# Side-chain swaps in a minibinder against a SnoaL-like protein

The target was a bacterial SnoaL-like domain-containing protein.

Target sequence: MSIDTAEITAYLDRYARSLSDFDAEAAAGLWSIPGMIVDETFSGVLDSREAMAQGLEQSYPVYRKLGLASVGYDLLGEDHLTEGLVMVRVRWDFFDADGARLTDSIAHYLLRREDEGLRATVCVQTDDVEKLQALAAEKGVDLFAQEE

Starting binder sequence: SMVVKILLAGVRALVELAKIAIEMARGNPETVAKLKYYLSQLQKIEKILEQLDAKPSLTAADEEDVQVNRWFATKFGHEVHALKRKTIRELNQ

This is the structural model for those sequences.
Amino acid sequence: MSIDTAEITAYLDRYARSLSDFDAEAAAGLWSIPGMIVDETFSGVLDSREAMAQGLEQSYPVYRKLGLASVGYDLLGEDHLTEGLVMVRVRWDFFDADGARLTDSIAHYLLRREDEGLRATVCVQTDDVEKLQALAAEKGVDLFAQEE
Amino acid sequence: SMVVKILLAGVRALVELAKIAIEMARGNPETVAKLKYYLSQLQKIEKILEQLDAKPSLTAADEEDVQVNRWFATKFGHEVHALKRKTIRELNQ
């Protein structure tokens, strides 16, 4: 039976909640092991739950420094590859404590139906570095702070 | 801190790699411009890590700065390596 949009949105709701809470363990629970994180210049395989949690949380200090309080998303597309395998395109939306939009980023997830539910096997990051640098510039935050 | 010393050594190696890659790519102005951008970013990170390494102890805010700088150094390092690989391929044509 094909993965339906309701399953996908339930998965993304859980993922967004994990990011809103800076909960790397919850986020890692949404991944297959091994899982792969890919961008244009790098591919990294994470081969344990602990390694996945550690890998996912590495960006949290950057988001925390820039004021992240909650995460939403927009499901931009689904490409069903097999009955149990779907590539989804997601825009993550990042909000501050007042509910104002900070930034967004586009990621793609290869989701697989497993015994415990949907899990990500691959994530492709596209623009998060550029978006975070632009946000820092907009806020007047020097991410590489120098002594004055 | 031993964590800061290890990270600083890695960033210094990336700075040197970027400089080498620039020399290799001097026939390609577009690649040189990209590498110079990443070199500049890595040198800013190097300077901040040197300041943190000089402190007798780190505050919680300092520890956050270490993690932020590590994340960006990793991302910029991937870019330098990719541009170096591209340059090597072009020189081997």

All structures and binding changes described here were predicted by computer rather than measured.

## Step 1: K44L+F72V

Put simply, K44L+F72V was predicted to make the binder stick far less tightly. Binder Lys44, on helix 2, had rested against target Phe144, while binder Phe72, on helix 3, had touched target Val62, Gln133, Leu143 and Phe144. The variant could not be placed confidently on the target. Valine was perhaps too small to span that mostly hydrophobic patch, though either swap could have been responsible. The start remained the working design.

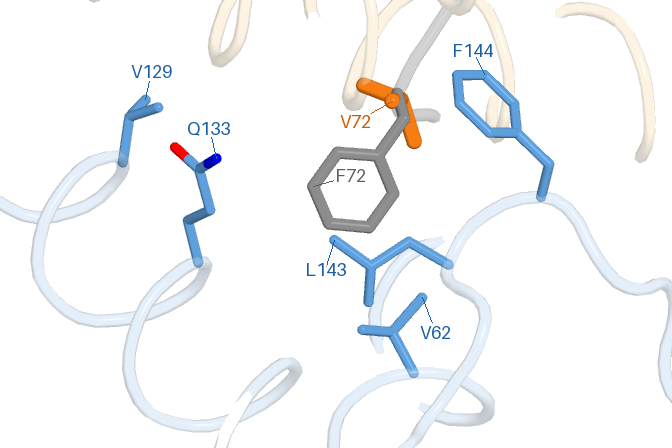
F72V near target Val62, Gln133, Leu143 and Phe144, with the old side chain gray, the new one orange and target residues blue. Here and below, any dashes link polar atoms that lie close in one sampled model; the text follows the consensus of the predictions, so the two can differ.

## Step 2: K47R+R85V

After K47R+R85V, the predicted affinity was much lower. Binder Lys47 had lacked a steady partner, and its replacement hydrogen-bonded to target Gln146. Valine at binder position 85 lost the arginine's faint touch on target Thr41, and the binder shifted on the target. These local changes did not explain so large a loss, and the pair was dropped.

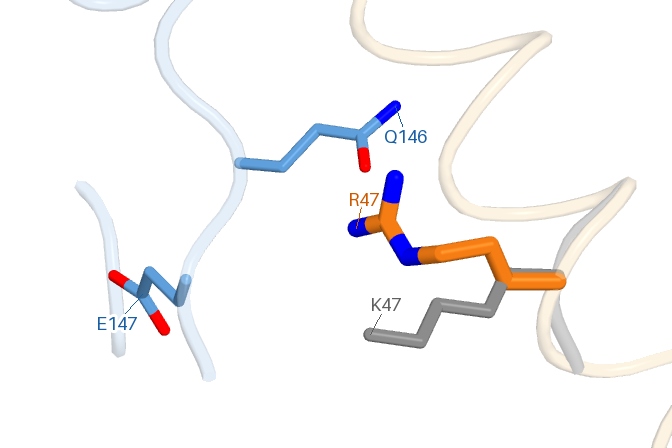
K47R near target Gln146 and Glu147, with the old binder laid onto the new pose.

## Step 3: F72I+H78M

The modelled interface of F72I+H78M was far worse than that of the working design. Binder Phe72 had bridged target Val62 and Phe144, and binder His78 had leaned on target Phe42. No reliable pose emerged. Both swaps replaced a flat ring with an aliphatic chain, suggesting that hydrophobicity could not stand in for shape. Neither was kept.

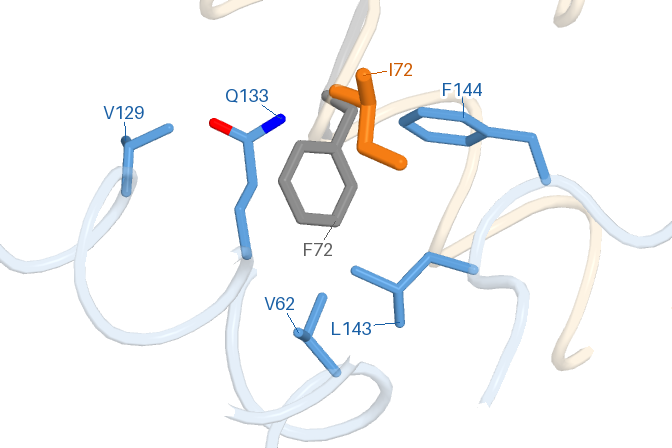
F72I overlaid on the earlier pose, near target Val62, Leu143 and Phe144.

## Step 4: F72L+E79D

F72L+E79D was predicted to give a much worse binder and was set aside. Leucine removed the ring with which binder Phe72 had met the hydrophobic patch, and aspartate shortened binder Glu79, which had touched target Thr41. The new contacts were uncertain. Three aliphatic replacements for Phe72 had now fared badly, pointing to a need for the ring, although each had come with a second swap.

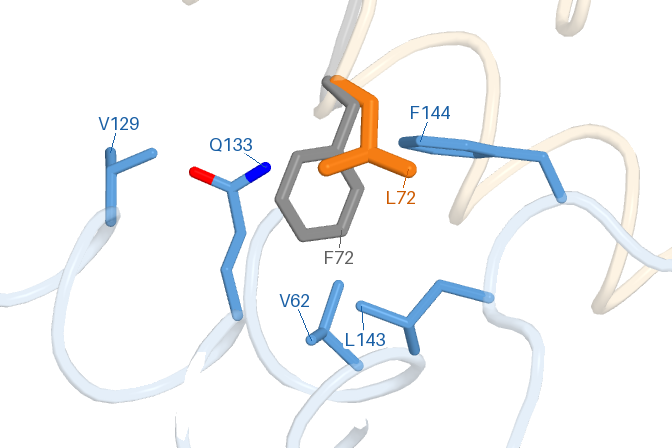
F72L overlaid on the earlier pose, near target Val62, Leu143 and Phe144.

## Step 5: E64D+K75H

Against the working design, E64D+K75H lost on predicted affinity. Binder Glu64 had grazed target Pro61 and Arg64, whereas the shorter aspartate grazed only Pro61. Histidine preserved the contact of binder Lys75 with target Val129, but binder Gln67 came away from target Pro61. Thinner packing at that edge may have explained the loss, and the swaps were not kept.

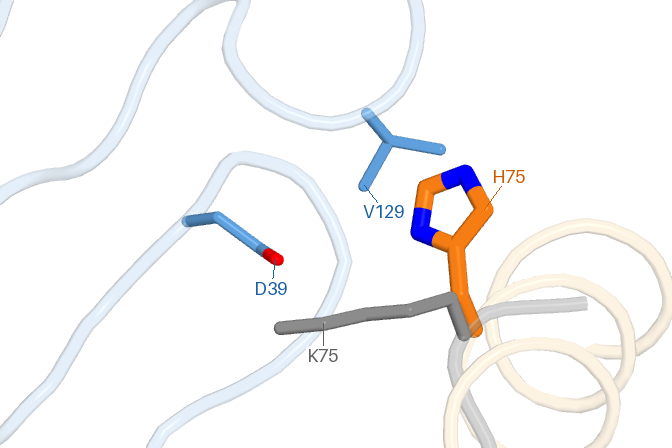
K75H beside target Asp39 and Val129.

## Step 6: E64Q+V68F

Introduced into the working design, E64Q+V68F produced a large loss in computed binding and was discarded. Binder Val68 had nestled against target Pro61, Val62 and Leu143, while binder Glu64 had only skimmed the surface. With no trustworthy pose to inspect, one inference was that phenylalanine crowded a space suited to valine. Removing a negative charge near target Arg64 and Lys65 may also have mattered.

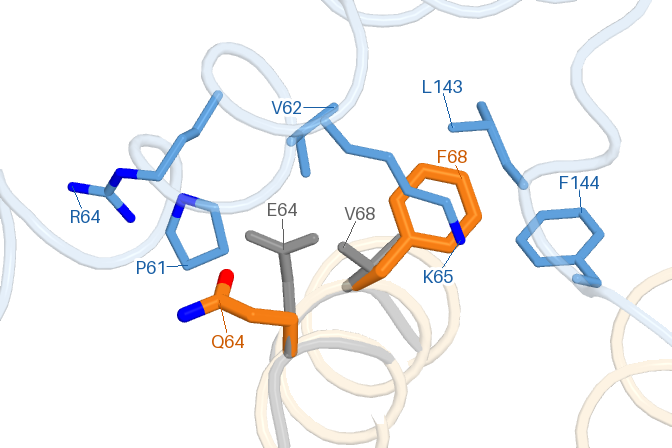
E64Q+V68F overlaid on the earlier pose, near target Pro61, Val62, Arg64 and Leu143.

## Step 7: I48Y+D65K

In short, I48Y+D65K was expected to make the binder hold far less tightly. Binder Ile48 had lain against target Phe144 and Ala145, and binder Asp65 had formed a salt bridge with target Lys65. The variant's placement was unresolved, but reversing the charge plausibly turned attraction into repulsion. The bulkier tyrosine could have added to the cost. The working design stayed unchanged.

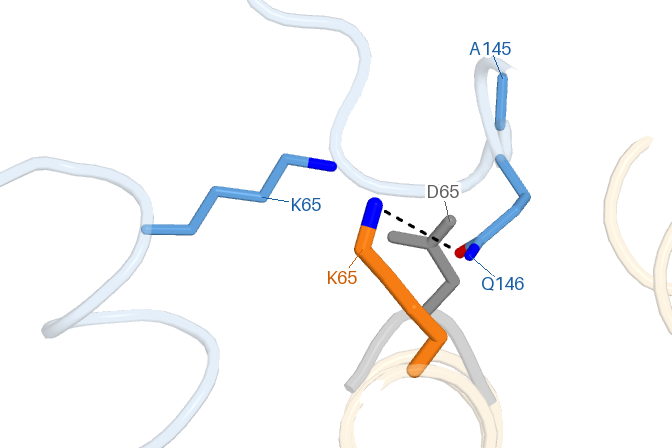
The binder's D65K swap beside target Lys65, Ala145 and Gln146.

## Step 8: E64Q+D65Y

After E64Q+D65Y, the computed affinity was far lower, and the pair was rejected. It removed two neighboring acids from the binder: Glu64, close to target Arg64, and Asp65, paired with target Lys65. No dependable complex was obtained. Tyrosine cannot form that salt bridge, so the result fitted a preference for negative charge opposite this basic stretch of target helix.

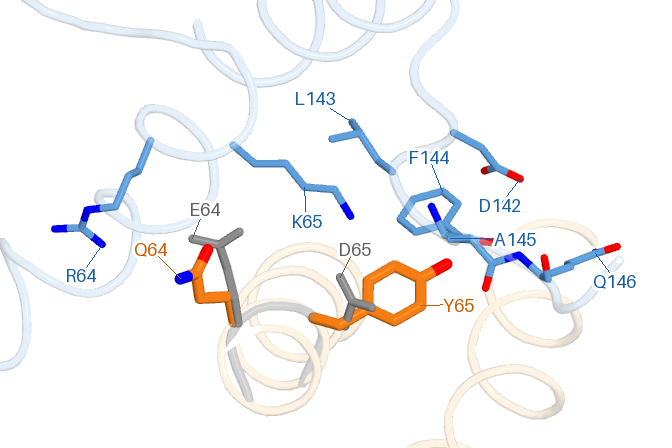
E64Q+D65Y overlaid on the earlier pose, near target Arg64, Lys65 and Phe144.

## Step 9: Q51G+R85E

The predicted interface for Q51G+R85E fell far below that of the working design. Binder Gln51 had made no lasting contact, binder Arg85 had only brushed target Thr41, and the variant had no clear pose, so contacts offered little explanation. Glycine's flexibility tends to destabilize helices and may have loosened helix 2, but the charge reversal was also a candidate. Both swaps were left behind.

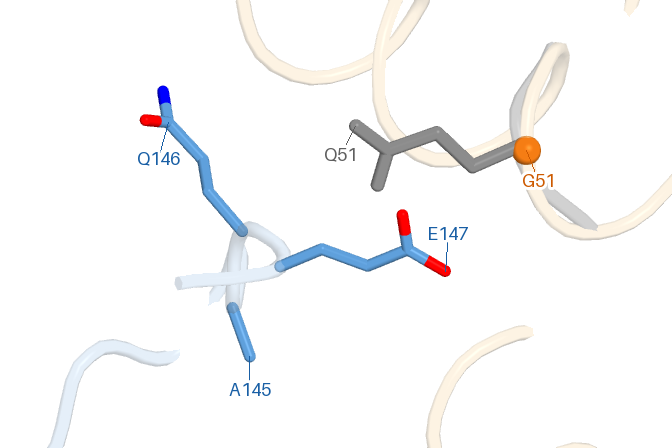
Q51G overlaid on the earlier pose, near target Ala145, Gln146 and Glu147.

## Step 10: N69I+H78L

N69I+H78L came out as a much poorer binder in the prediction and was not adopted. Binder Asn69 had touched target Phe144, and binder His78 had touched target Phe42. Hydrophobic replacements might seem natural beside those rings, yet the variant found no convincing placement. The original shapes or polar groups may have mattered more than added greasiness.

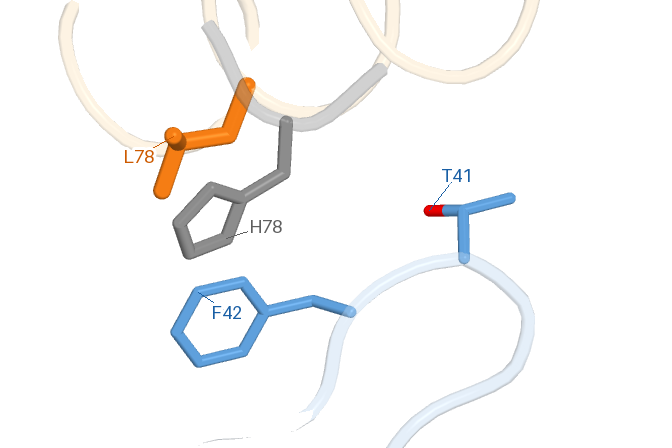
H78L beside target Thr41 and Phe42.

## Step 11: K44R+I48R

Against the working design, K44R+I48R won on predicted affinity. Binder Arg44 kept the lysine's packing against target Phe144, and added a salt bridge to target Asp142 and a backbone hydrogen bond with target Gln146. Binder Arg48 traded the isoleucine's packing on target Phe144 and Ala145 for a hydrogen bond to the Ala145 backbone and contact with target Glu147.

Arginine is long, positive and rich in hydrogen-bond donors, which probably suited this acidic loop and its accessible backbone. The swaps shared the credit, and both entered the working design.

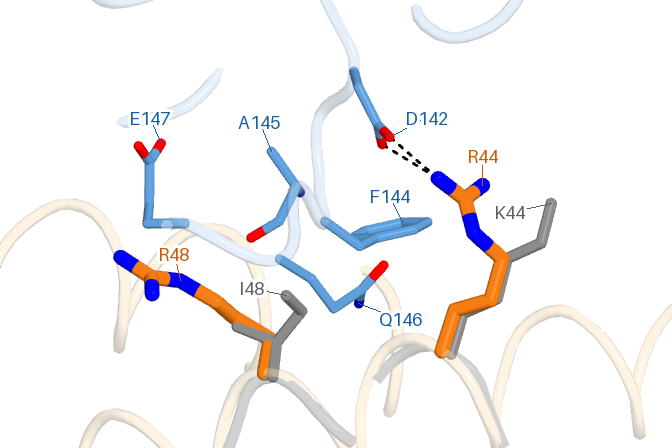
K44R+I48R beside target Asp142, Phe144, Ala145, Gln146 and Glu147.

## Step 12: R48Q+W71D

Introducing R48Q+W71D produced a steep loss in modelled binding. Binder Trp71 had spanned target Gln58, Ser59, Val62, Val129 and Leu132, and binder Arg48 had engaged target Ala145 and Glu147. The variant's pose was too uncertain to read. A small, charged aspartate probably could not replace the broad ring between two target helices, and glutamine gave up a positive charge near the acidic loop. Both swaps were dropped.

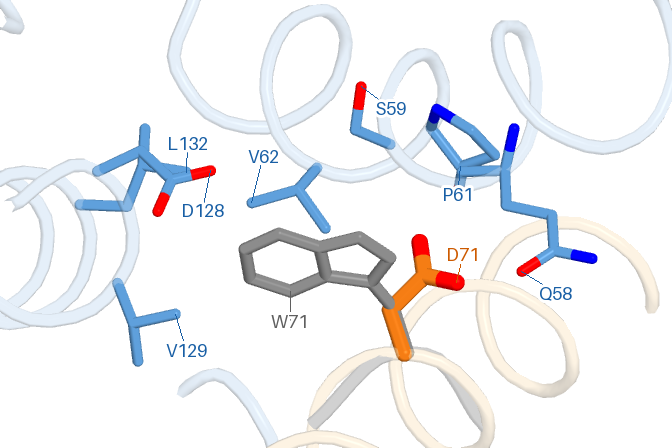
W71D overlaid on the earlier pose, near target Gln58, Ser59, Val62, Val129 and Leu132.

## Step 13: K75R+E79R

Put simply, K75R+E79R was predicted to make the binder stick more tightly. Binder position 75 touched target Val129 before and after. Binder Glu79 had rested on target Thr41, whereas the new arginine reached target Val129 and formed a salt bridge with target Glu130. Binder Trp71 also gained contact with target Asp128.

The new charge pair was a plausible source of the gain, though neither swap was tested alone. Both were carried forward.

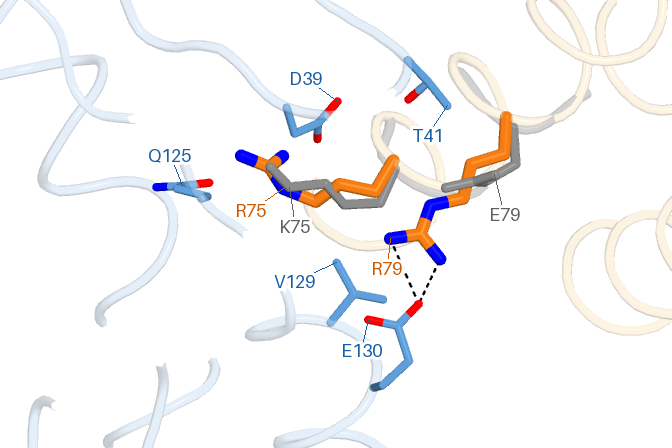
K75R+E79R beside target Asp39, Thr41, Val129 and Glu130.

## Step 14: F76Q+H78M

After F76Q+H78M, the expected affinity was much lower. Binder Phe76 had covered target Gln133 and Phe144, and binder His78 had met target Phe42. No firm arrangement was predicted for the variant. Polar glutamine may have broken up the aromatic cluster around target Phe144, while methionine removed another ring. Neither swap was retained.

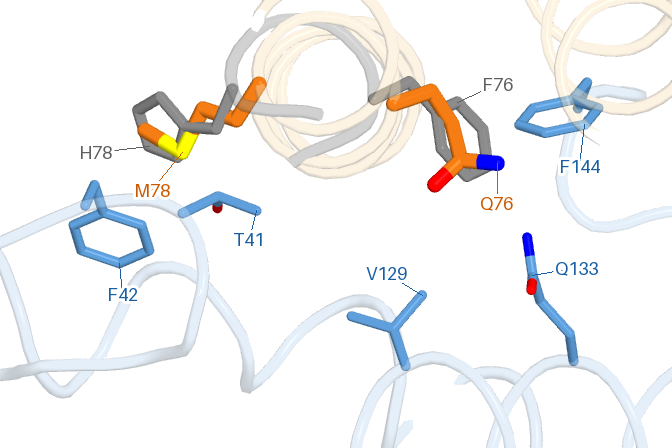
F76Q+H78M beside target Phe42, Gln133 and Phe144.

## Step 15: I45F+R75W

The computed interface of I45F+R75W was far poorer than that of the working design, which therefore stood. Binder Ile45 had packed against target Phe144, and binder Arg75 against target Val129. Where the new rings would sit could not be established. Either might have been too bulky, and tryptophan also removed a positive charge from a region with several target acids.

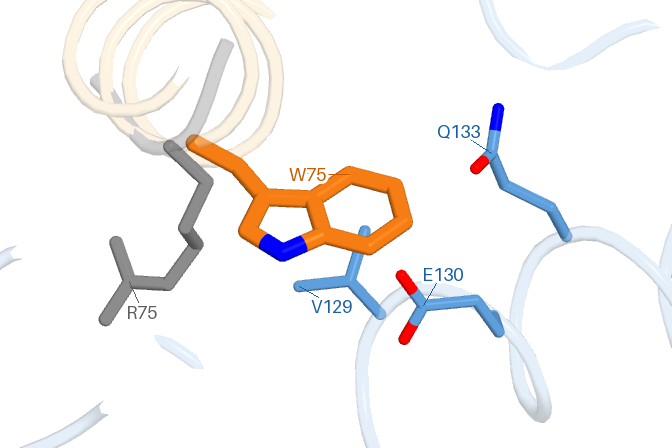
R75W overlaid on the earlier pose, near target Val129, Glu130 and Gln133.

## Step 16: Q41N+H78I

Q41N+H78I was predicted to be a much weaker binder and was discarded. Binder Gln41 had scarcely reached target Gln133 and Phe144, and asparagine made a hydrogen bond to Gln133. Binder Ile78 kept the histidine's contact with target Phe42 and added target Thr41, while binder Arg48 gained target Phe144.

However, binder Arg44 lost its backbone hydrogen bond with target Gln146, and binder Trp71 lost target Asp128. This exchange did not clearly explain the size of the drop, showing that new contacts alone were a poor guide.

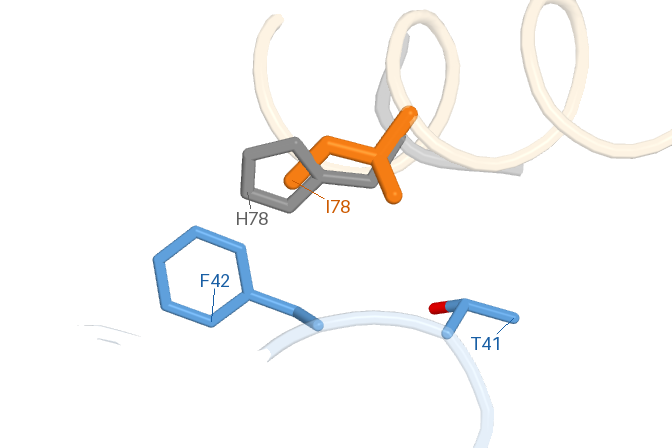
H78I beside target Thr41 and Phe42.

## Step 17: D62E+R75K

Against the working design, D62E+R75K came out ahead on predicted affinity, and both swaps were kept. Binder position 62 stayed near the like charge of target Glu147, and the restored binder Lys75 still touched target Val129.

The gains appeared elsewhere. Binder Arg44 hydrogen-bonded to the backbone of target Phe144, and binder Glu64 and Val68 both met target Lys65. A subtle settling of the interface may have helped, since the swapped residues' own contacts did not explain the result.

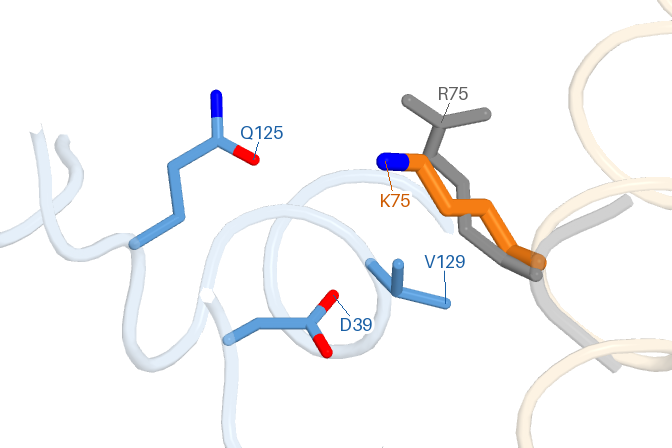
R75K beside target Asp39, Gln125 and Val129.

## The final design

The design from step 17 ranked best overall, with predicted binding far better than that of the start. It carried K44R+I48R+D62E+E79R, position 75 having returned to lysine.

Final binder sequence: SMVVKILLAGVRALVELAKIAIEMARGNPETVAKLKYYLSQLQRIEKRLEQLDAKPSLTAAEEEDVQVNRWFATKFGHRVHALKRKTIRELNQ

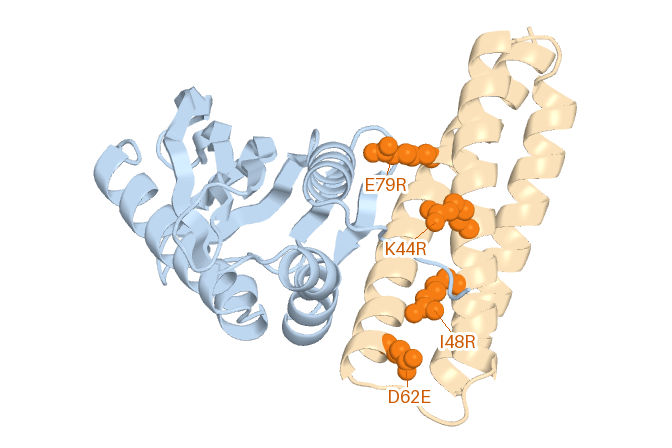
The whole final complex, with the target pale blue, the binder pale orange and side chains that differ from the start as orange spheres.

## What this target wants from a binder

The predictions favored an aromatic core on binder helix 3. Trp71 lay across target Val62, Val129 and Leu132, while binder Phe72 and Phe76 met target Gln133 and Phe144. Smaller hydrophobic side chains flanked them, with binder Val68 against target Pro61, Val62 and Leu143, and binder Ile45 against target Phe144. Further along, every variant that replaced binder His78, beside target Phe42, ranked far lower.

Around that core, the predictions mostly favored complementary charges. Binder Asp65 paired with target Lys65, and binder Arg44, Arg48 and Arg79 formed salt bridges with target Asp142, Glu147 and Glu130, respectively. In the final complex, binder Gln51 and Lys55 also held target Glu147. A long, positive side chain seemed to suit binder position 75, over target Val129.

The predictions disfavored removing the binder's core rings, adding bulky rings at positions 45, 68 or 75, losing the acid at 65, and placing glycine at helical position 51. Because the swaps came in pairs, each of these preferences remained an inference, best supported where several variants agreed.